Nanobody substitutions against a TonB family C-terminal domain

The starting design is a 122-residue nanobody that sits along an exposed strand of its target, a TonB family C-terminal domain from Enterobacterales. All structures and binding outcomes here are computed, not measured.

Target sequence: MSGHQGWQSEVHQRIAKTKRYPRAALRYRSTGVSHIKVVLDSRGQVIAASLLNSSGTKILDKEALATISRAAPFPTPPETLLVDGRVEFIAPIVFDTTSI

Starting nanobody: QVQLQESGGGLVQAGGSLRLSCAVSGSTIGIYYMDWYRQAPGKQRELVASLRGSGSTNYADSVKGRFTITRDNAKNTVYLQMNSLKPEDTAVYYCHARRLLRLGGSEPSDYWGQGTQVTVSS

Predicted starting complex, target first:
Amino acid sequence: MSGHQGWQSEVHQRIAKTKRYPRAALRYRSTGVSHIKVVLDSRGQVIAASLLNSSGTKILDKEALATISRAAPFPTPPETLLVDGRVEFIAPIVFDTTSI
Amino acid sequence: QVQLQESGGGLVQAGGSLRLSCAVSGSTIGIYYMDWYRQAPGKQRELVASLRGSGSTNYADSVKGRFTITRDNAKNTVYLQMNSLKPEDTAVYYCHARRLLRLGGSEPSDYWGQGTQVTVSS
């Protein structure tokens, strides 16, 4: 069993703790999932983050990108996930009203 | 059903050039690490060129300065430009894609093309 399942859980928790629901999105009752492509270095610093798939709402997509920036540094990636000292992954950033 | 289709192989004289193509269907190449491998008769499959998400490239020492990996996101295709070909480059060339890790998803998958033969005559 690889160790990156534990790392994935830690990254998920870091994102969930850092995520904020924008007031404007709450006012319009906007929901959705932004998919962000993230590149980390070997220390968990964010090298790049880009929108891969929109939530359908620009306000939520902007917050998803901001969440990734604020959450850095992420937990140190296991060596098995590193390719040339970096890991790329897709983070779904979920915005739904059940978390309010 | 992600599929990789190589093309552009063939017979070429030493010193010649070929461009291999790897067309990807069923998914976008933007969510994969894309590589080229080759396998000569009686030998292990070896990495030839890698294209990383940062845009960085890596090459086997035996092909550095002669081979170039590139991609065209609009055509969903990865290329291997092979210049100054040598008989030692004779092999079946395989396109390889490894999906980026998706948080909350299953383990990353990898996919292989069927291969395209490159034969370099002296």
């Amino acid at each position: 069993m690889s160790g990156h399942q534990g790392w994935q859980s830690e990254v998920h928790q870091r994102i969930a703790k850092t995520k904020r629901y924008p007031r404007a999105a709450l006012r319009y009752r906007s929901t959705g999932v932004s998919h962000i492509k993230v590149v980390l270095d070997s220390r968990g610093q964010v090298i790049a983050a880009s929108l891969l798939n929109s939530s359908g709402t620009k306000i939520l997509d902007k917050e998803a990108l901001a969440t990734i920036s604020r959450a850095a540094p992420f937990p140190t990636p296991p060596e098995t996930l590193l390719v040339d000292g970096r890991v790329e992954f897709i983070a779904p950033i979920v915005f739904d009203t059940t978390s309010i | 059903q992600v599929q990789l289709q190589e093309s552009g192989g063939g017979l070429v004289q030493a010193g010649g050039s070929l461009r291999l193509s790897c067309a990807v269907s069923g998914s976008t190449i933007g969510i994969y690490y894309m590589d080229w491998y080759r396998q000569a008769p009686g030998k292990q499959r070896e990495l030839v060129a890698s294209l990383r998400g940062s845009g960085s490239t890596n090459y086997a020492d035996s092909v550095k300065g002669r081979f170039t990996i590139t991609r065209d996101n609009a055509k969903n295709t990865v290329y291997l430009q092979m210049n100054s070909l040598k008989p030692e480059d004779t092999a079946v060339y395989y396109c390889h894609a490894r999906r980026l890790l998706r948080l909350g998803g299953s383990e990353p998958s990898d996919y292989w093309g069927q291969g395209t033969q490159v034969t370099v005559s002296s």

Numbering is sequential along each chain, with no antibody scheme. In CDR3, Leu101 and Leu103 pair their backbones with the target's Ile90 and lay their side chains between its Phe89 strand and Gln8 helix. In CDR1, Ile31 covers the target's Leu52 and Ile90, and Tyr33 meets its Glu88. CDR2 reaches the target's loop at Val83 and Asp84. Each trial modifies the template, meaning the best design so far.

1. S54Q, in CDR2, is in a word better, by prediction. Ser54 makes a backbone hydrogen bond to the target's Glu88, while the longer glutamine instead rests against its Ala48. The extra reach may explain the gain. S54Q enters the template.

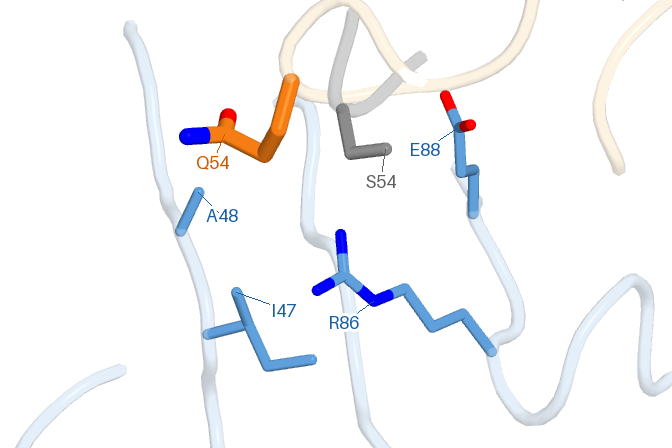
S54Q near the target's Ala48, Arg86 and Glu88, with the old side chain gray, the new one orange and target residues blue. The close-ups each come from a single predicted structure, whose polar contacts are dashed; a bond that most other predictions lack is treated as absent in the text.

2. The binder bearing Y33Q and G53P is predicted to engage the target far less tightly than the template does. Tyr33 lies against the target's Glu88 and hydrogen-bonds to its backbone, and the backbone of Gly53 bonds to the same residue. The variant has no reliable placement. Losing the ring or stiffening CDR2 could each be responsible.

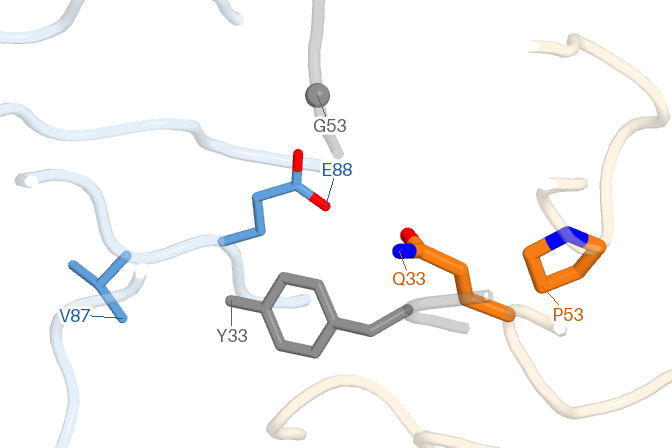
Y33Q and G53P beside the target's Val87 and Glu88.

3. Once Y33I and N58A are introduced, the nanobody becomes a much weaker binder in the model, with no dependable pose. Isoleucine is hydrophobic but cannot supply the tyrosine's hydrogen bond to the target's Glu88. Asn58, in CDR2, only grazes the target's Asp84, so Y33I is the likelier cause, though it is not isolated.

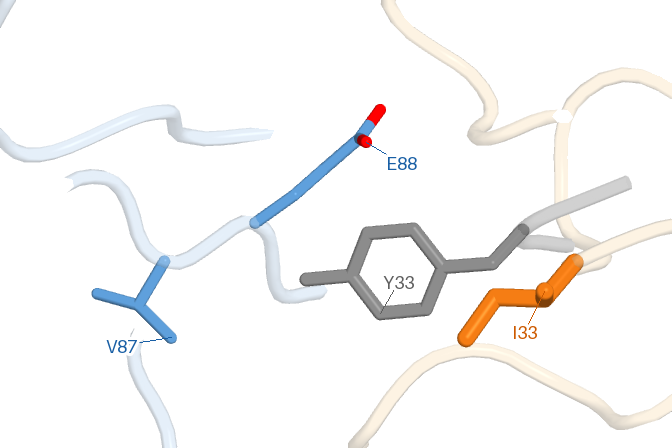
Y33I beside the target's Val87 and Glu88.

4. With L101I, predicted affinity stays about where it is. Isoleucine keeps the backbone bond to the target's Ile90 and the packing on Leu81 and Phe89, and also touches Gln8. The site seems to accept either shape of a similarly sized hydrophobic side chain. The template keeps leucine.

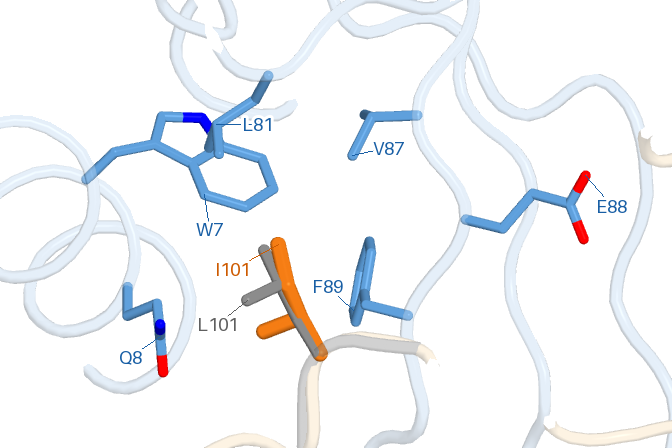
L101I among the target's Gln8, Leu81 and Phe89.

5. R52Y with S56R, both in CDR2, appears to boost computed binding. In the template Arg52 packs on the target's Val83, whereas tyrosine covers both Val83 and Asp84. Ser56 has no lasting contact, but arginine forms a salt bridge with the target's Asp84 and lies against its Arg86, despite their like charges. Fuller coverage of this loop plausibly helps, though the credit cannot be divided. Both are carried forward.

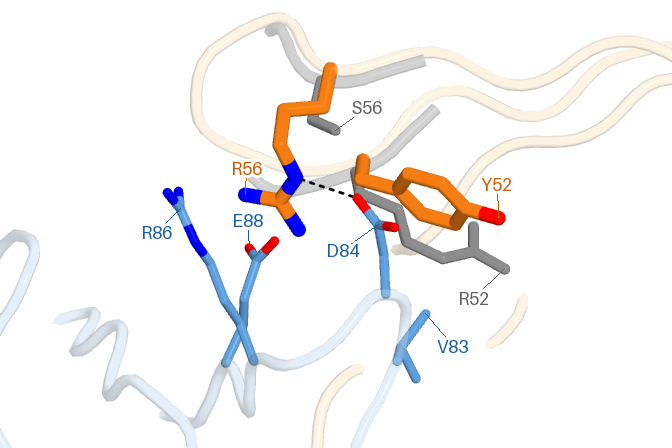
R52Y and S56R at the target's Val83, Asp84 and Arg86.

6. For R56S with L101P, the one-word prediction is worse. Serine trades the salt bridge to the target's Asp84 for a hydrogen bond and leaves Arg86. Proline retains the backbone bond to the target's Ile90 but loses the packing on Gln8 and Phe89. The binder's Gln54 gains hydrogen bonds, but its Tyr33 and Tyr52 lose contacts, suggesting that the interface shifts.

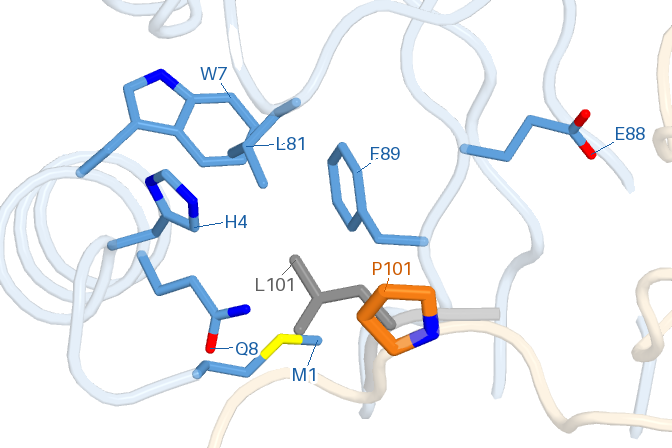
L101P near the target's Gln8, Leu81 and Phe89.

7. The binder bearing Y33A is expected to hold the target far less tightly than the template does. Tyr33 packs on the target's Val83 and Glu88 and bonds to the Glu88 backbone. A methyl group offers little of this, and no credible pose emerges. This single substitution shows that the modelled interface depends on the tyrosine, whose loss could also account for trials 2 and 3.

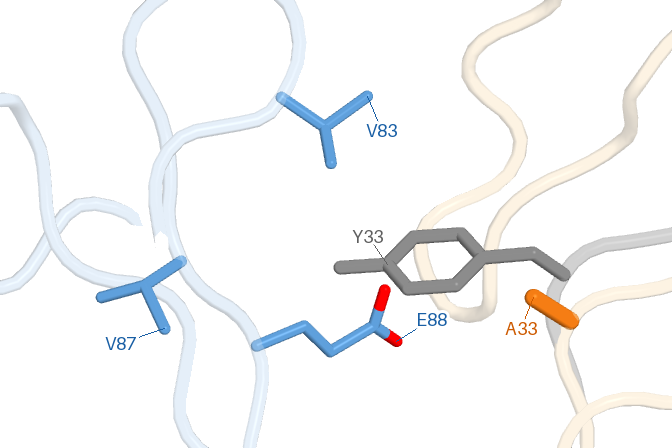
Y33A beside the target's Val83, Val87 and Glu88.

8. Once R56F and L101E are in place, predicted binding becomes much weaker and the pose uncertain. Phenylalanine cannot replace the salt bridge from Arg56 to the target's Asp84. Glutamate brings a charge to where Leu101 meets the target's Phe89, which is probably costly. Either may contribute.

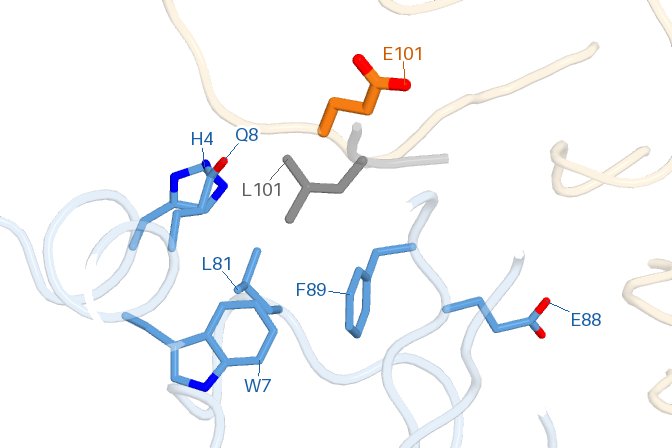
L101E, laid onto the earlier design's pose, near the target's Gln8, Leu81 and Phe89.

9. With G53D and L101G, affinity will probably fall sharply, and the model finds no convincing placement. Aspartate adds a charge where the Gly53 backbone bonds to the target's Glu88. Glycine removes the side chain that packs on the target's Gln8 and Phe89, and may loosen CDR3. This trial cannot separate the two.

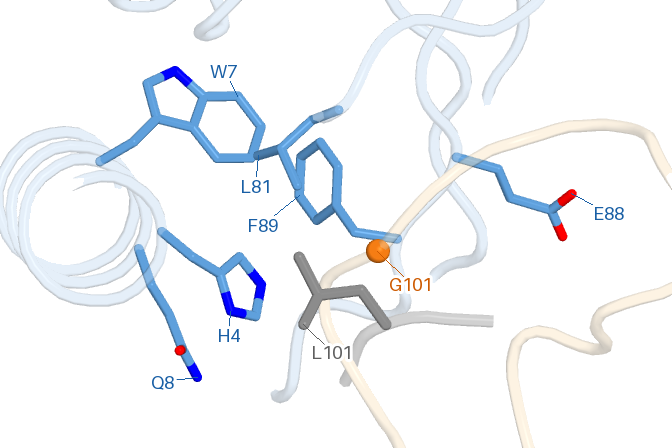
L101G near the target's Gln8, Leu81 and Phe89.

10. G53K with L101N appears to compromise computed binding severely, leaving no trustworthy pose. Lysine puts a long, positive side chain at the backbone contact with the target's Glu88. Asparagine is near leucine in size but polar, so it presumably suits the target's Phe89 poorly. Neither is tested alone.

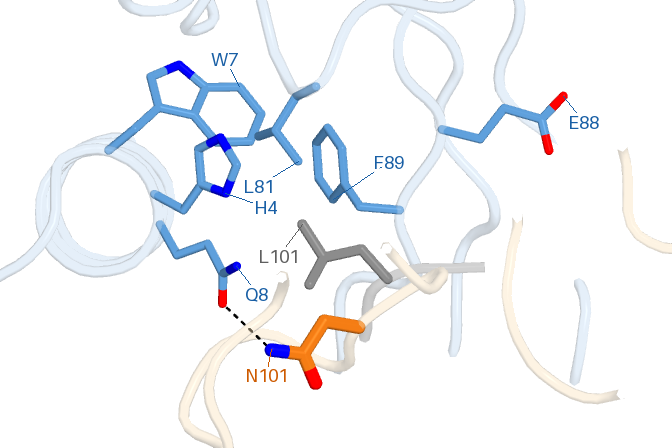
L101N near the target's Gln8, Leu81 and Phe89.

11. The predicted verdict on Y33N with E107S is far worse, and the pose is unresolved. Glu107, in CDR3, has no persistent target contact. Asparagine can form hydrogen bonds but probably lacks the reach and flat surface that Tyr33 offers the target's Val83 and Glu88. As with Y33A, losing the tyrosine could suffice.

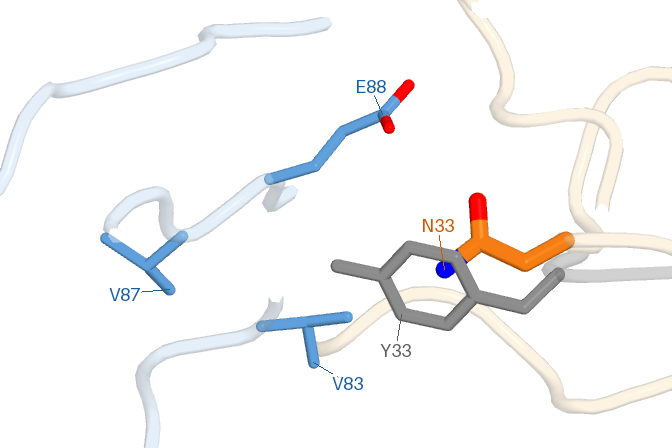
Y33N beside the target's Val83, Val87 and Glu88.

12. The binder bearing G53R and G104N is modelled to bind far less tightly than the template, without a settled pose. Gly53 bonds to the target's Glu88, while Gly104, in CDR3, only brushes its Gln8. Arginine may be repelled by the target's nearby Lys37 and Arg86, or the second substitution may distort CDR3.

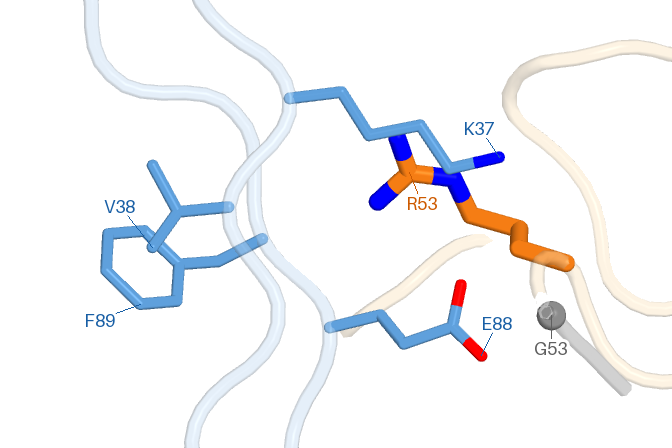
G53R, laid onto the earlier design's pose, near the target's Lys37, Glu88 and Phe89.

13. Once R56G and E107R are introduced, the nanobody becomes a far weaker predicted binder. Glycine gives up the contacts with the target's Asp84 and Arg86, and position 107 stays out of steady contact. The binder's Ile31 also leaves the target's Leu52, and Tyr33 leaves its Val83. Arg56 may therefore help seat the other loops, though an indirect effect of E107R remains possible.

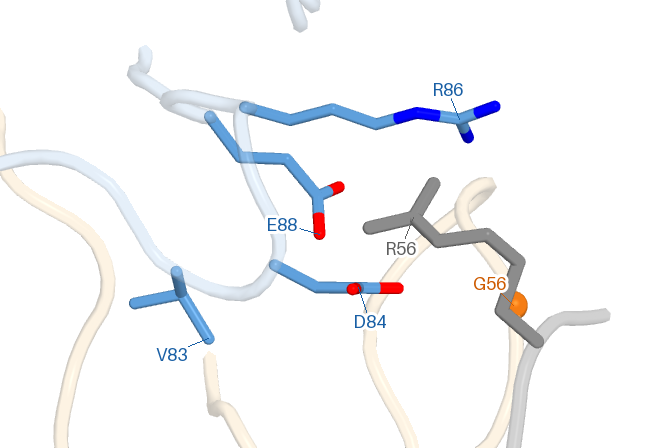
R56G near the target's Val83, Asp84 and Arg86.

14. With R98K and L103W, both in CDR3, affinity is expected to drop steeply, and no reliable pose remains. Arg98 hardly meets the target's Val83. Leu103, however, fits among the target's Gln8, Val11, Phe89 and Ala91 and bonds to the Ile90 backbone. Tryptophan is probably too large there, although R98K could share the blame.

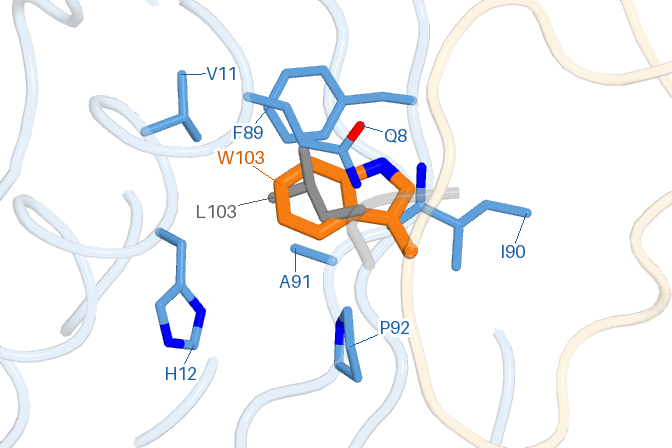
L103W among the target's Gln8, Val11, Phe89 and Ala91.

15. Q54G with R56S appears to undermine computed binding badly. Gln54 in this template only skims the target's Val39, Ala48 and Arg86, and glycine keeps just a trace of the first contact. Serine loses the salt bridge to the target's Asp84, and Tyr33 again slips off its Val83. The loss is larger than in trial 6, which also has R56S, so Gln54 may matter more than its light contacts suggest.

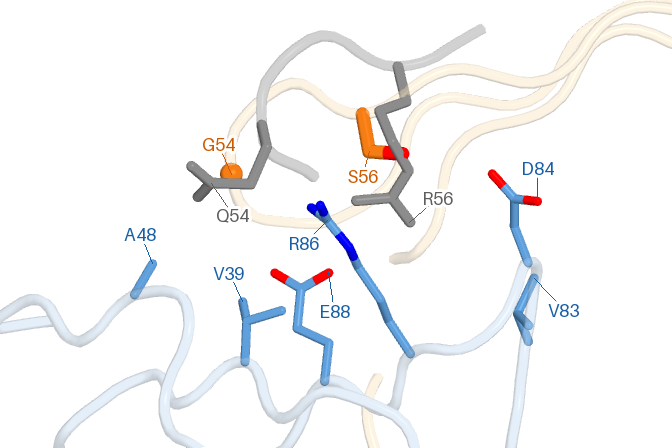
R56S and Q54G near the target's Val39, Ala48, Asp84 and Arg86.

16. G30D with G53D is, in a word, better according to the model. In CDR1, Asp30 keeps the glycine's backbone bond to the target's Lys37. Asp53 gives up the backbone bond to the target's Glu88 but packs on Val39 and forms a salt bridge with Arg86. The binder's Arg56 also gains packing on the target's Asp84. The new bridge plausibly outweighs repulsion from Glu88, though neither substitution is isolated. This points to L101G as the likelier problem in trial 9. Both aspartates join the template.

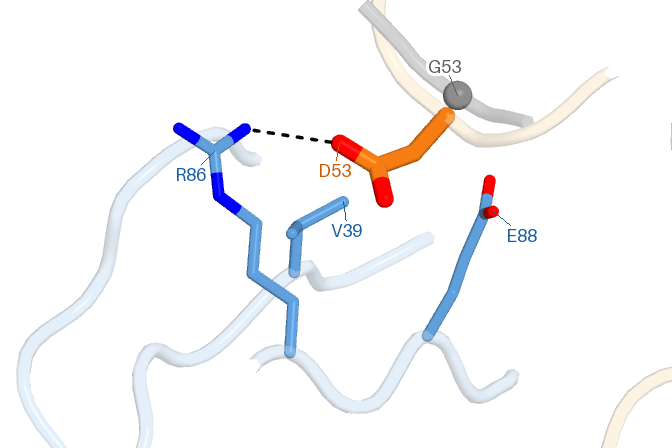
G53D among the target's Val39, Arg86 and Glu88.

17. The binder bearing L101P is predicted to engage the target less tightly than the template does. Proline preserves the backbone bond to the target's Ile90 and the contact with Phe89, but no longer reaches Gln8 or Leu81. Backbone pairing apparently does not replace a side chain that fills this site. Leucine stays.

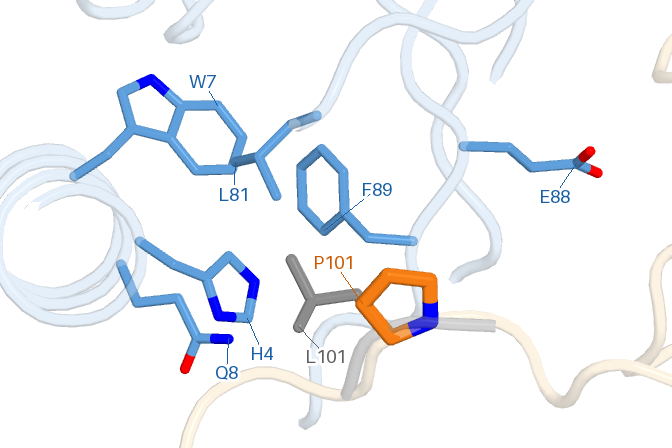
L101P near the target's Gln8, Leu81 and Phe89.

The best design is that of trial 16, carrying G30D, R52Y, G53D, S54Q and S56R. It is predicted to bind far better than the start, with a confidently modelled interface.

Final nanobody: QVQLQESGGGLVQAGGSLRLSCAVSGSTIDIYYMDWYRQAPGKQRELVASLYDQGRTNYADSVKGRFTITRDNAKNTVYLQMNSLKPEDTAVYYCHARRLLRLGGSEPSDYWGQGTQVTVSS

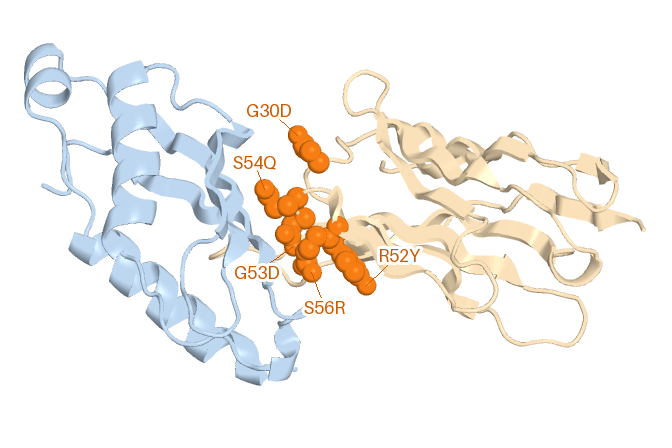
The whole final complex, with the target pale blue, the binder pale orange and side chains that differ from the start as orange spheres.

Against this target, the predictions favor a CDR3 that pairs its backbone with the target's Ile90 and places medium-sized hydrophobic side chains around its Phe89: leucine or isoleucine at binder position 101, and leucine at 103. They favor tyrosine at 33, for packing and a hydrogen bond at the target's Glu88. In CDR2 they favor Tyr52 over the target's Val83, glutamine at 54, and complementary charges, with Asp53 facing the target's Arg86 and Arg56 facing its Asp84. Asp30 accompanies the last gain, but its own contribution is unknown, and the contacts made by the binder's Ile31, Leu100 and Arg102 are retained but untested.

The clearest changes to avoid are removing Tyr33 and putting proline at 101. On evidence from paired substitutions only, the predictions also disfavor glycine or polar side chains at 101, tryptophan at 103, proline or a positive charge at 53, and losing Arg56.